The target is NE0395, a small protein of the UPF0235 family from Betaproteobacteria. Its binding site combines several β-strands with a helix and the loop that follows it near the C-terminus. The binder is a nanobody, numbered sequentially along its chain rather than by an antibody convention.

Target sequence: MSWYSFGNDRSLLILKLYVQPGARQTEAVGICGEELKIKLAALPVDGKANRALTEFLAKRFNVPRKNITLKRGEQSRHKVVEVCQSSNGPEVLFSEMRAE

Starting nanobody: EVQLVESGGGLVQPGGSLRLSCAASGRTSNIVAMAWYRQAPGKGRELVAGILPGDVTFYADSVKGRFTISRDNAKNTLYLQMNSLRPEDTAVYYCVALEFPEVTPDSPGGREIDYWGQGTLVTVSS

A model of the two together, with the target as the first chain:
Amino acid sequence: MSWYSFGNDRSLLILKLYVQPGARQTEAVGICGEELKIKLAALPVDGKANRALTEFLAKRFNVPRKNITLKRGEQSRHKVVEVCQSSNGPEVLFSEMRAE
Amino acid sequence: EVQLVESGGGLVQPGGSLRLSCAASGRTSNIVAMAWYRQAPGKGRELVAGILPGDVTFYADSVKGRFTISRDNAKNTLYLQMNSLRPEDTAVYYCVALEFPEVTPDSPGGREIDYWGQGTLVTVSS
């Protein structure tokens, strides 16, 4: 099973994430069931983690933050996130597949 | 552990074609992505093309429309079809596989492990 899938057209990417705040740096650290586990450099308070996550994804996928939608899990570590209109795919979350 | 062996490199004239192959062996079950990198003389390594499960492919801008990555899962073999070759494509081409760990919610997680082949030289010259 995959932690990513595409919507009806290829412009919508759907990510299933397990997010653990409180890390020193934000990075993907493995696959946890059907989710990608991300350690997130943010405090787990008052939406800061959700904002940090959406900012991280917007940067990696090279899209405006408005193109990142947290569809499920606003109050949960188990999150479903939509990425719209990115020319990049899920590969950008692997450190070796990012352009430097 | 995973072993990768590239083949198919050689000397070709500008405008020509080559097909690179990469045979993968060993414990391939945790491989989450495969890719081709290249390193031209005096330059750093750069990503050329990659493939993920579900045949999700991606390419460096410099090779889009000219190169096609593909995979034969029955043979555990990755391919790079290179068309319309240019002198600037001259490089050692490396097959790369990424292993990403399975983790639990309680574990600290792990790091990507990358496996590299020995490389195959492609020379594009008159």

Nothing here is measured in a laboratory: the structures are predicted, and each effect is judged from the computed interface. Every mutant is made from, and compared with, the best design so far, called the reference. Mutations are always in the nanobody, and the starting design is the first reference.

## Phe100Tyr and Ser107Thr

With Phe100Tyr and Ser107Thr, both in CDR3, predicted binding is greatly reduced. In the reference, Phe100 lies against a hydrophobic patch of target Ala28, Val29, Gly30, Ile31, Leu36 and Phe94, while the Ser107 backbone hydrogen-bonds to target Lys37. The mutant cannot be placed reliably. A hydroxyl may be costly to bury in that patch, but its effect is inseparable from the threonine's.

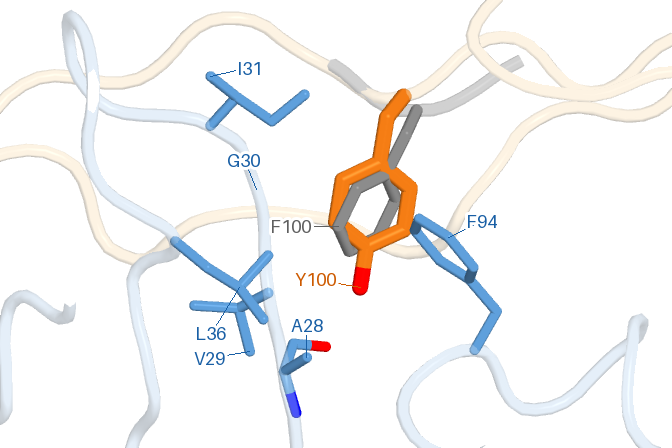
Phe100Tyr beside target Ala28 to Ile31, Leu36 and Phe94, with the old side chain gray, the new one orange and target residues blue. Each close-up shows one of several predicted models, with close polar atoms joined by dashes; the text counts only contacts that most of the models share.

## Ala35Tyr and Phe58Leu

Ala35Tyr in CDR1 and Phe58Leu in CDR2 sharply reduce predicted binding. Both original residues touch target Met97, and Phe58 also meets target Glu91. No dependable complex emerges, so the cause must be inferred: tyrosine may crowd the methionine, while leucine offers it less surface than a ring does.

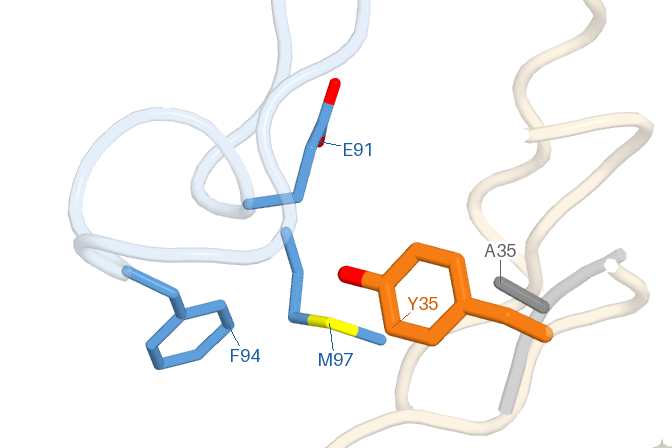
Ala35Tyr near target Glu91, Phe94 and Met97.

## Glu102Gln and Glu112Val

The CDR3 pair Glu102Gln and Glu112Val reduces predicted binding. Glu112 hydrogen-bonds to target Ser95 and to the backbone of Ser95 and Glu96. Valine cannot make these bonds and only grazes the region, and binder Val32 also loses contact with target Phe94. Gln102 sits closer against target Ile31 than the glutamate does, but the missing hydrogen bonds probably outweigh that gain.

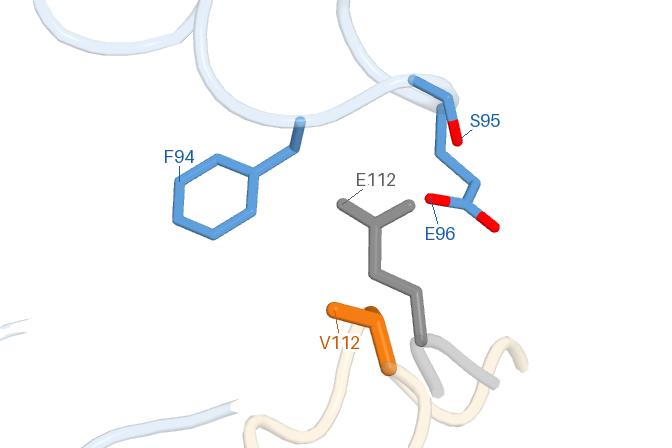
Glu112Val with target Phe94, Ser95 and Glu96.

## Phe100Ile and Gly110Met

When CDR3 carries Phe100Ile and Gly110Met, predicted binding is much reduced. Gly110 normally forms a main-chain hydrogen bond with target Val29, a close approach that may leave little room for a side chain. The β-branched isoleucine may also fit the hydrophobic patch poorly. The mutant's placement is too uncertain to separate these possibilities.

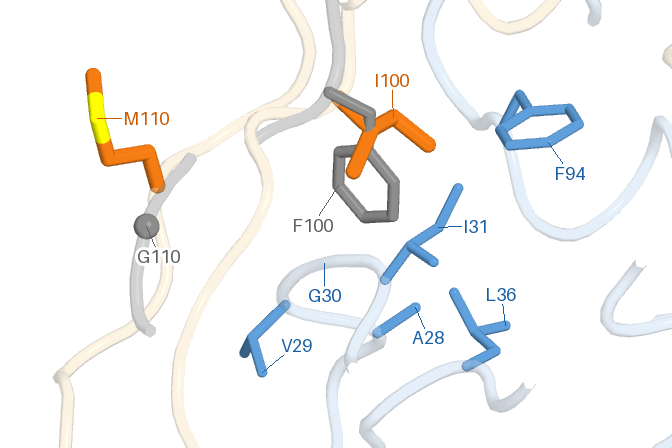
Phe100Ile and Gly110Met near target Ala28 to Ile31, Leu36 and Phe94.

## Phe100Leu and Pro108Asp

Combining Phe100Leu with Pro108Asp in CDR3 strongly reduces predicted binding, and no trustworthy pose remains. Leucine keeps position 100 hydrophobic, though smaller. Aspartate replaces a proline whose backbone hydrogen-bonds to target Lys39 and whose ring may hold the loop in shape. Lost rigidity is one plausible cause, but this pair cannot assign the effect to either mutation.

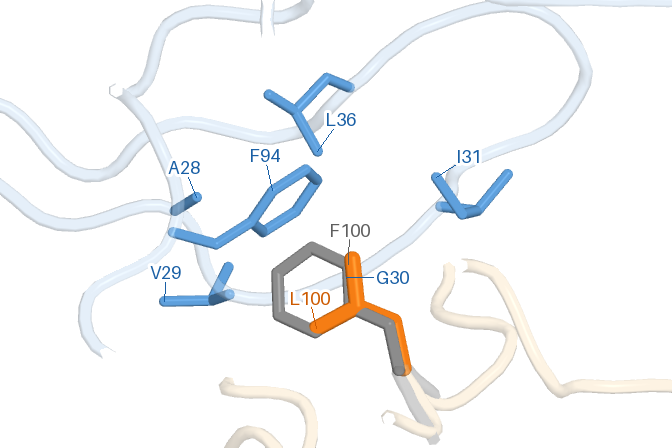
Phe100Leu with target Ala28 to Ile31, Leu36 and Phe94.

## Leu52Phe and Gly109Ala

Leu52Phe in CDR2 and Gly109Ala in CDR3 leave predicted binding greatly reduced. Leu52 rests against target Tyr4 and Glu91, whereas Gly109 only brushes target Val29. The mutant has no well-defined position on the target. A rigid ring may fit badly at 52, or the loop may need a backbone conformation that favors glycine.

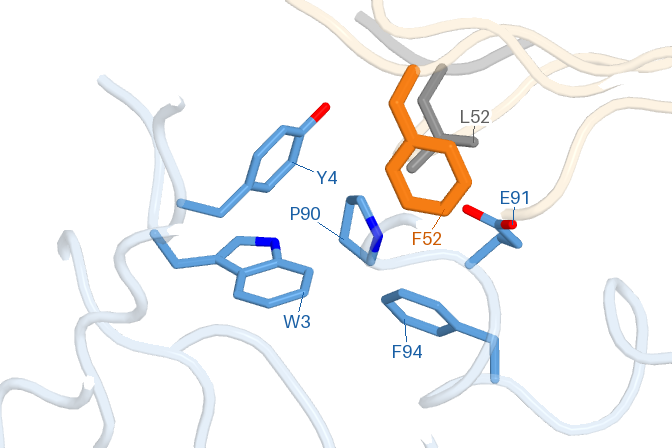
Leu52Phe among target Trp3, Tyr4, Pro90, Glu91 and Phe94.

## Pro53Ala and Pro105Leu

Pro53Ala in CDR2 and Pro105Leu in CDR3 bring a large reduction in predicted binding. The Pro53 backbone hydrogen-bonds to target Tyr4. Pro105 touches target Tyr18 and Cys32, and its backbone bonds to target Lys37. Other residues could in principle make these backbone bonds, so the failure to find a convincing pose may reflect looser loops.

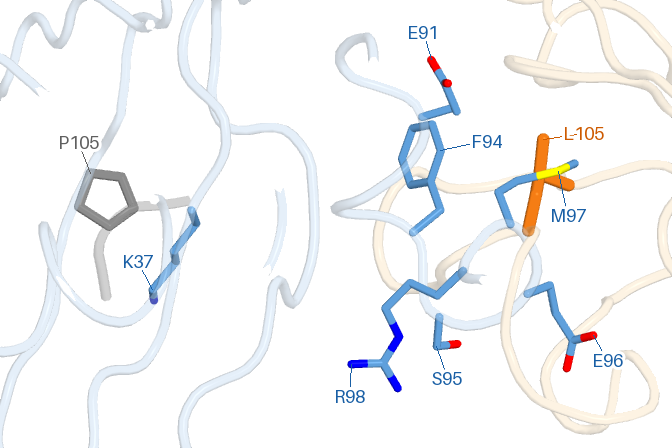
Pro105Leu laid onto the reference pose, with target Lys37, Glu91 and Phe94 to Arg98.

## Val32Phe and Val56Trp

After Val32Phe in CDR1 and Val56Trp in CDR2, predicted binding is essentially unchanged. Phe32 keeps the contact with target Phe94 and adds Trp3, Tyr4 and Ile31. Trp56 stays on target Phe6, reaches Gly89 and Pro90, and hydrogen-bonds to Glu91. There is evidently room for large rings here, but the added contacts bring no net benefit, and neither mutation is carried forward.

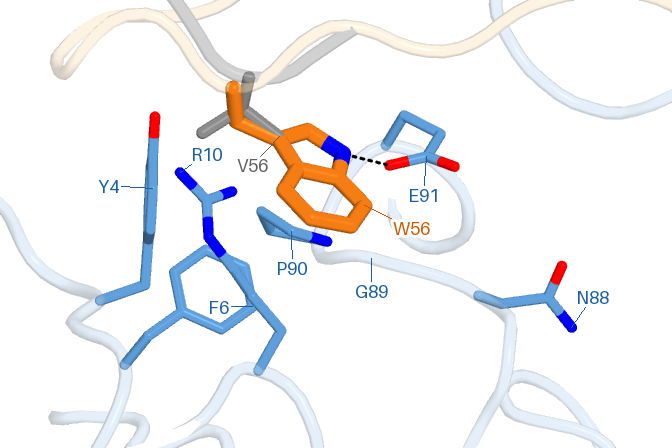
Val56Trp near target Tyr4, Phe6, Arg10 and Asn88 to Glu91.

## Pro53Ala and Glu112Asp

Pairing Pro53Ala in CDR2 with Glu112Asp in CDR3 severely reduces predicted binding and leaves the complex ill-defined. Aspartate keeps the charge but is shorter by a methylene, so it may fall short of target Ser95 and the neighboring backbone. Pro53Ala has now appeared in two poor mutants, however, and could equally be responsible.

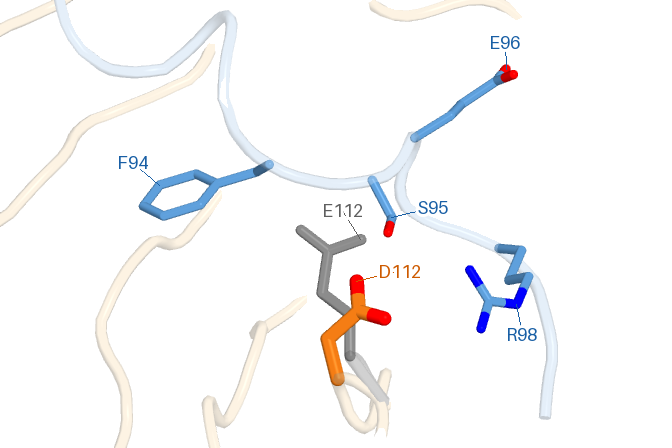
Glu112Asp with target Phe94, Ser95, Glu96 and Arg98.

## Glu102Asp and Gly110Pro

With Glu102Asp and Gly110Pro in CDR3, predicted binding is steeply reduced, and no reliable pose is found. Glu102 makes only glancing contact with target Ile31, so suspicion falls more on position 110. Proline has no amide hydrogen and restricts the backbone, either of which could disrupt the main-chain pairing with target Val29.

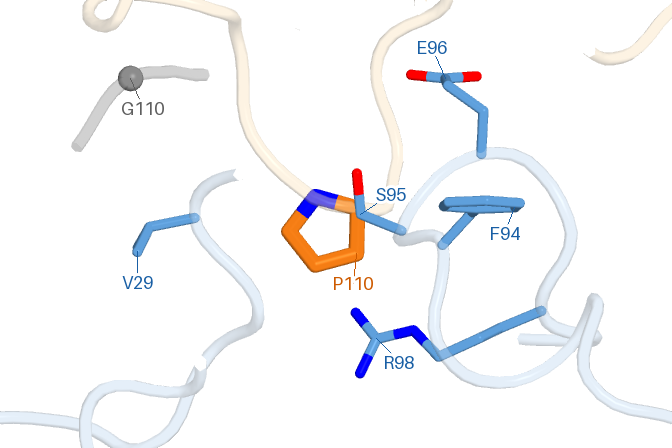
Gly110Pro laid onto the reference pose, with target Val29, Phe94 to Glu96 and Arg98.

## Ala35Leu and Leu98Phe

Ala35Leu in CDR1 and Leu98Phe in CDR3 greatly reduce predicted binding. Ala35 and Leu98 both contact target Met97, and Leu98 also lies against target Phe94 and Glu96. The replacements are still hydrophobic but larger, which suggests overcrowding around the methionine, although the mutant cannot be placed well enough to show it.

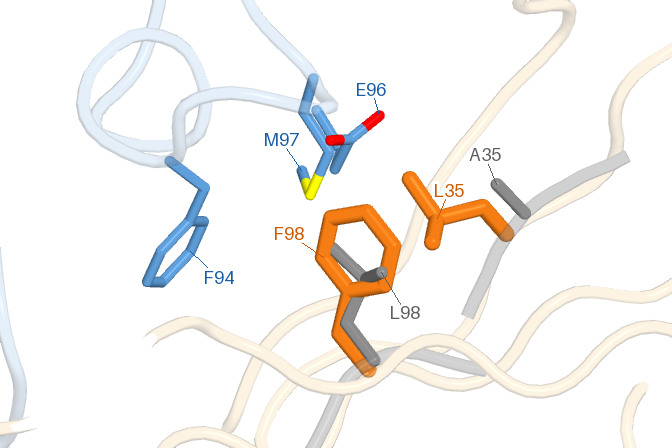
Leu98Phe and Ala35Leu beside target Phe94, Glu96 and Met97.

## Phe100Gln and Val103Phe

For the CDR3 mutations Phe100Gln and Val103Phe, predicted binding is heavily reduced. Val103 touches target Gly30, Cys32 and Lys37 while its backbone pairs with that of target Ile31. A bulky ring could disturb this pairing, and glutamine brings a polar amide to the hydrophobic patch. With the mutant's pose unresolved, both remain possible causes.

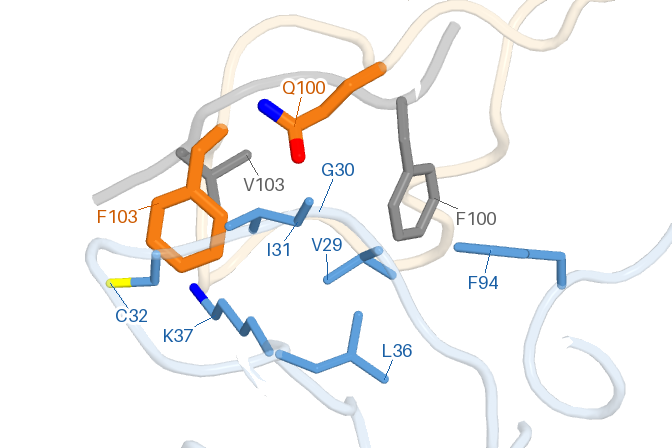
Phe100Gln and Val103Phe laid onto the reference pose, with target Val29 to Cys32, Leu36, Lys37 and Phe94.

## Leu52Met and Val103Ile

Leu52Met in CDR2 and Val103Ile in CDR3 improve predicted binding, and this mutant becomes the reference. Met52 keeps target Tyr4 and Glu91 and adds Pro90 and Phe94, perhaps because its flexible, unbranched chain adapts to the surface. Ile103 retains the backbone bond to target Ile31 but exchanges contact with Cys32 for Val29.

Elsewhere, binder Ala33, Leu47 and Val56 gain contacts with target Met97, Ala99 and Pro90, respectively, while binder Thr104 loses its backbone bond to target Lys37. Broader packing plausibly explains the improvement, though neither mutation is tested alone.

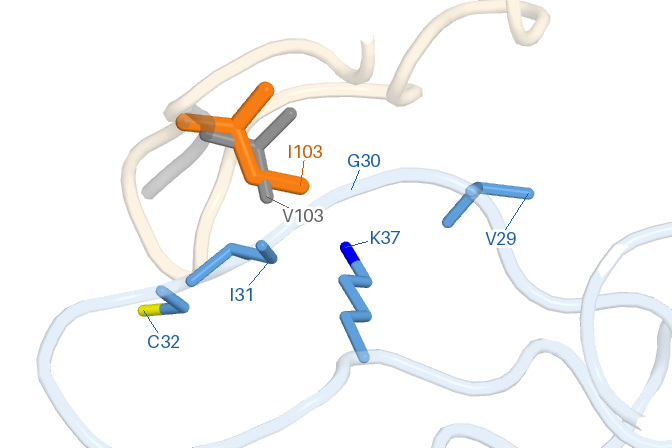
Val103Ile with target Val29 to Cys32 and Lys37.

## Phe58His and Thr104Tyr

Adding Phe58His in CDR2 and Thr104Tyr in CDR3 sharply reduces predicted binding, with no credible complex. Histidine is smaller and more polar than phenylalanine and may cover target Glu91 and Met97 less well. Thr104 only skims target Cys32 in this reference, but a large ring there could distort the loop.

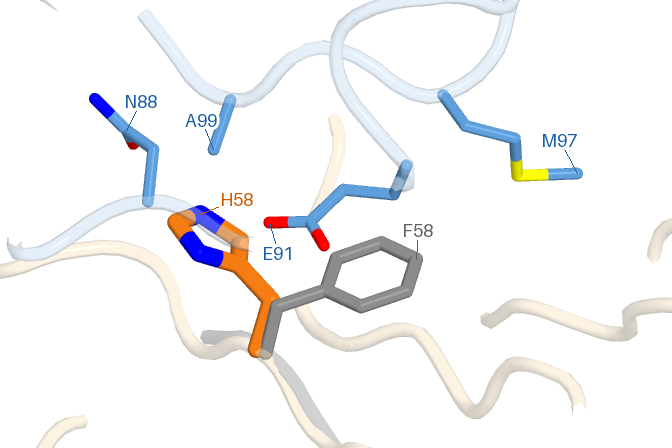
Phe58His laid onto the reference pose, with target Asn88, Glu91, Met97 and Ala99.

## Ile103Val and Asp114Lys

With Ile103Val and Asp114Lys in CDR3, predicted binding is improved, and both pass into the reference. Asp114 holds a negative charge close to target Glu96. Lysine replaces that repulsion with a salt bridge, lies against the glutamate and hydrogen-bonds to its backbone.

The restored Val103 trades target Val29 for Cys32 again. Binder Thr104 regains its bond to target Lys37, while binder Leu47 leaves target Ala99. The charge reversal is the most natural explanation, but the return to valine may contribute.

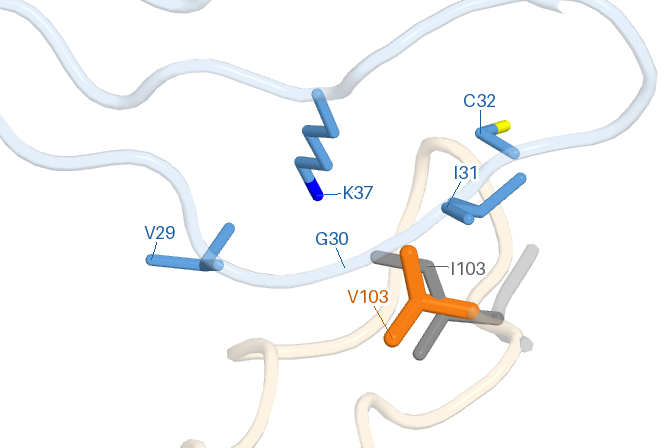
Ile103Val with target Val29 to Cys32 and Lys37.

## Pro101Gly and Val103Phe

Pro101Gly and Val103Phe, both in CDR3, strongly reduce predicted binding. Gly101 preserves the proline's main-chain bond to target Ile31. Phe103 spreads onto target Tyr18 and Ile31 but loses its own backbone bond to Ile31, and binder Thr104 loses its bond to target Lys37. The ring seems to gain surface at the expense of backbone pairing, and glycine may loosen the loop further.

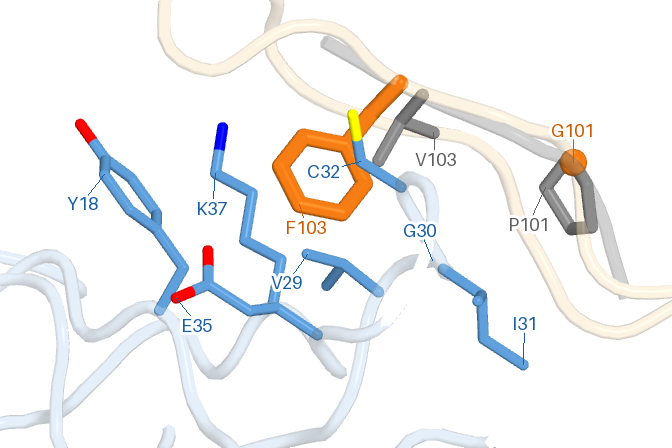
Val103Phe and Pro101Gly near target Tyr18, Val29 to Cys32, Glu35 and Lys37.

## Pro101Ser and Pro105Asp

When CDR3 takes Pro101Ser and Pro105Asp, predicted binding is greatly reduced. Ser101 loses the backbone bond to target Ile31 and scarcely reaches Gly30. Asp105 makes no stable contact, giving up target Tyr18, Cys32 and Lys37. A new contact between binder Val32 and target Ile31 does not compensate. One or both prolines probably help hold this segment against the target strands.

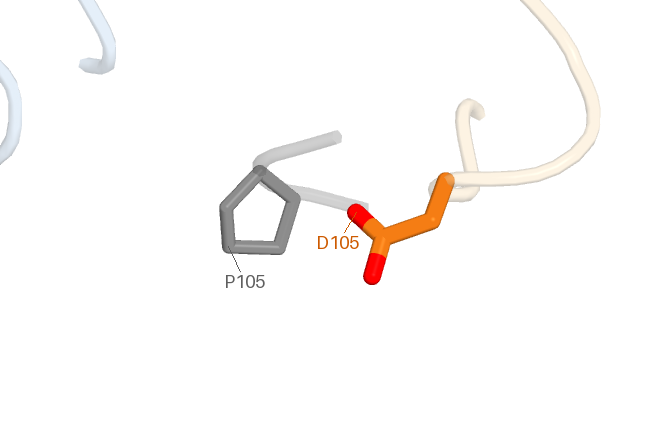
Pro105Asp, with the reference binder laid onto the new pose and no target residue close enough to be drawn.

## Phe100Leu and Glu102Arg

The CDR3 pair Phe100Leu and Glu102Arg improves predicted binding and gives a new reference. Leu100 keeps target Val29, Gly30, Ile31 and Phe94 but no longer reaches Ala28 or Leu36. Arg102 touches target Ile31 and Gly33 only lightly.

These contacts do not explain the gain, although the charge reversal might act at longer range. Leucine is clearly acceptable in this setting, which suggests that Pro108Asp is the harmful partner in the earlier Phe100Leu mutant, though the backgrounds differ.

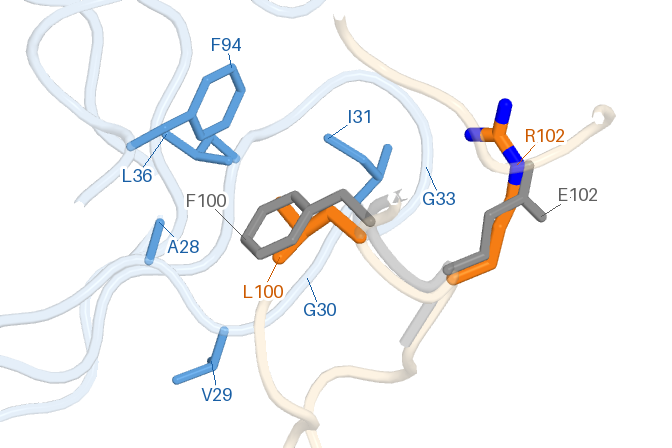
Phe100Leu and Glu102Arg near target Ala28 to Ile31, Gly33, Leu36 and Phe94.

## Leu100Trp and Ser107Ala

Leu100Trp and Ser107Ala in CDR3 leave predicted binding much reduced. Tryptophan reaches target Ala28 and Leu36 but loses Val29 and Ile31, whereas Ala107 keeps the backbone bond to target Lys37. New hydrogen bonds, from binder Gly54 to target Arg10 and from binder Arg102 to target Gly33, do not offset the loss. An oversized indole is the likelier cause, though the serine hydroxyl may also matter.

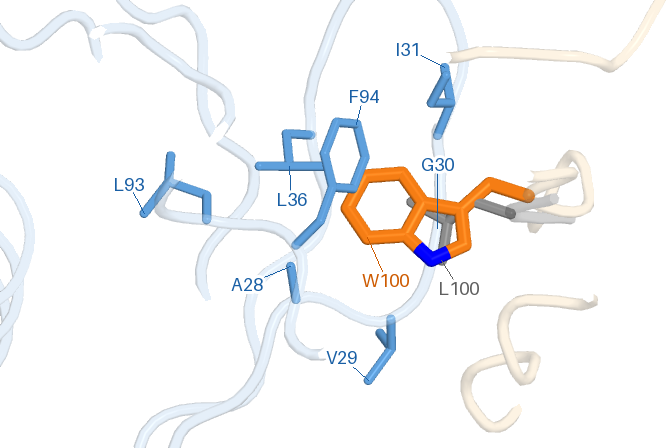
Leu100Trp with target Ala28 to Ile31, Leu36, Leu93 and Phe94.

## What the target favors

The best design of the series carries Leu52Met, Phe100Leu, Glu102Arg and Asp114Lys. Its predicted binding is greatly improved over the start, and its interface is modelled with confidence.

Final nanobody: EVQLVESGGGLVQPGGSLRLSCAASGRTSNIVAMAWYRQAPGKGRELVAGIMPGDVTFYADSVKGRFTISRDNAKNTLYLQMNSLRPEDTAVYYCVALELPRVTPDSPGGREIKYWGQGTLVTVSS

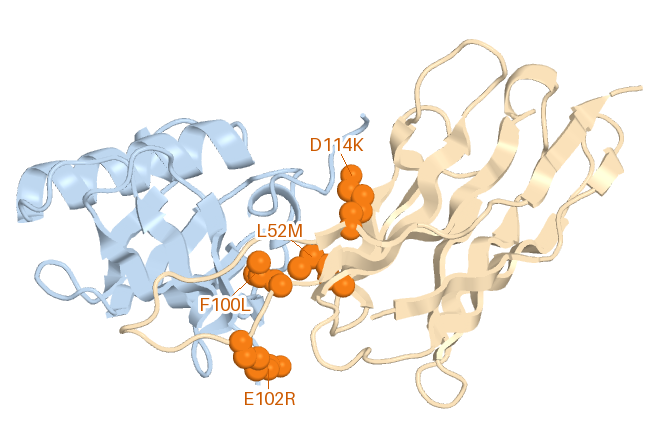
The whole final complex, with the target pale blue, the binder pale orange and side chains that differ from the start as orange spheres.

Along the target's strands, the predictions favor a CDR3 shaped for backbone recognition. Binder Pro101 and Val103 pair with target Ile31, binder Gly110 pairs with target Val29, and the intervening backbone bonds to target Lys37 and Lys39. The better designs keep prolines at 101, 105 and 108, glycines at 109 and 110, and valine or isoleucine at 103. Position 100 bridges these strands and target Phe94, with leucine or phenylalanine preferred.

Around the target's helix and C-terminal loop, the predictions favor closely fitted hydrophobic residues: flexible methionine at binder position 52, and Ala35, Phe58 and Leu98 around target Met97. The favored polar partners are glutamate at 112, reaching target Ser95 and the adjacent backbone, and lysine at 114, opposite target Glu96. Arginine is compatible with the peripheral position 102.

Because the mutations come in pairs, each single-position preference is an inference. Taken together, the predictions argue against extra bulk at 35 and 98, a ring at 103, polar or oversized residues at 100, and replacing the interface prolines and glycines. Added contact surface alone does not ensure better predicted binding, especially when it costs a backbone hydrogen bond.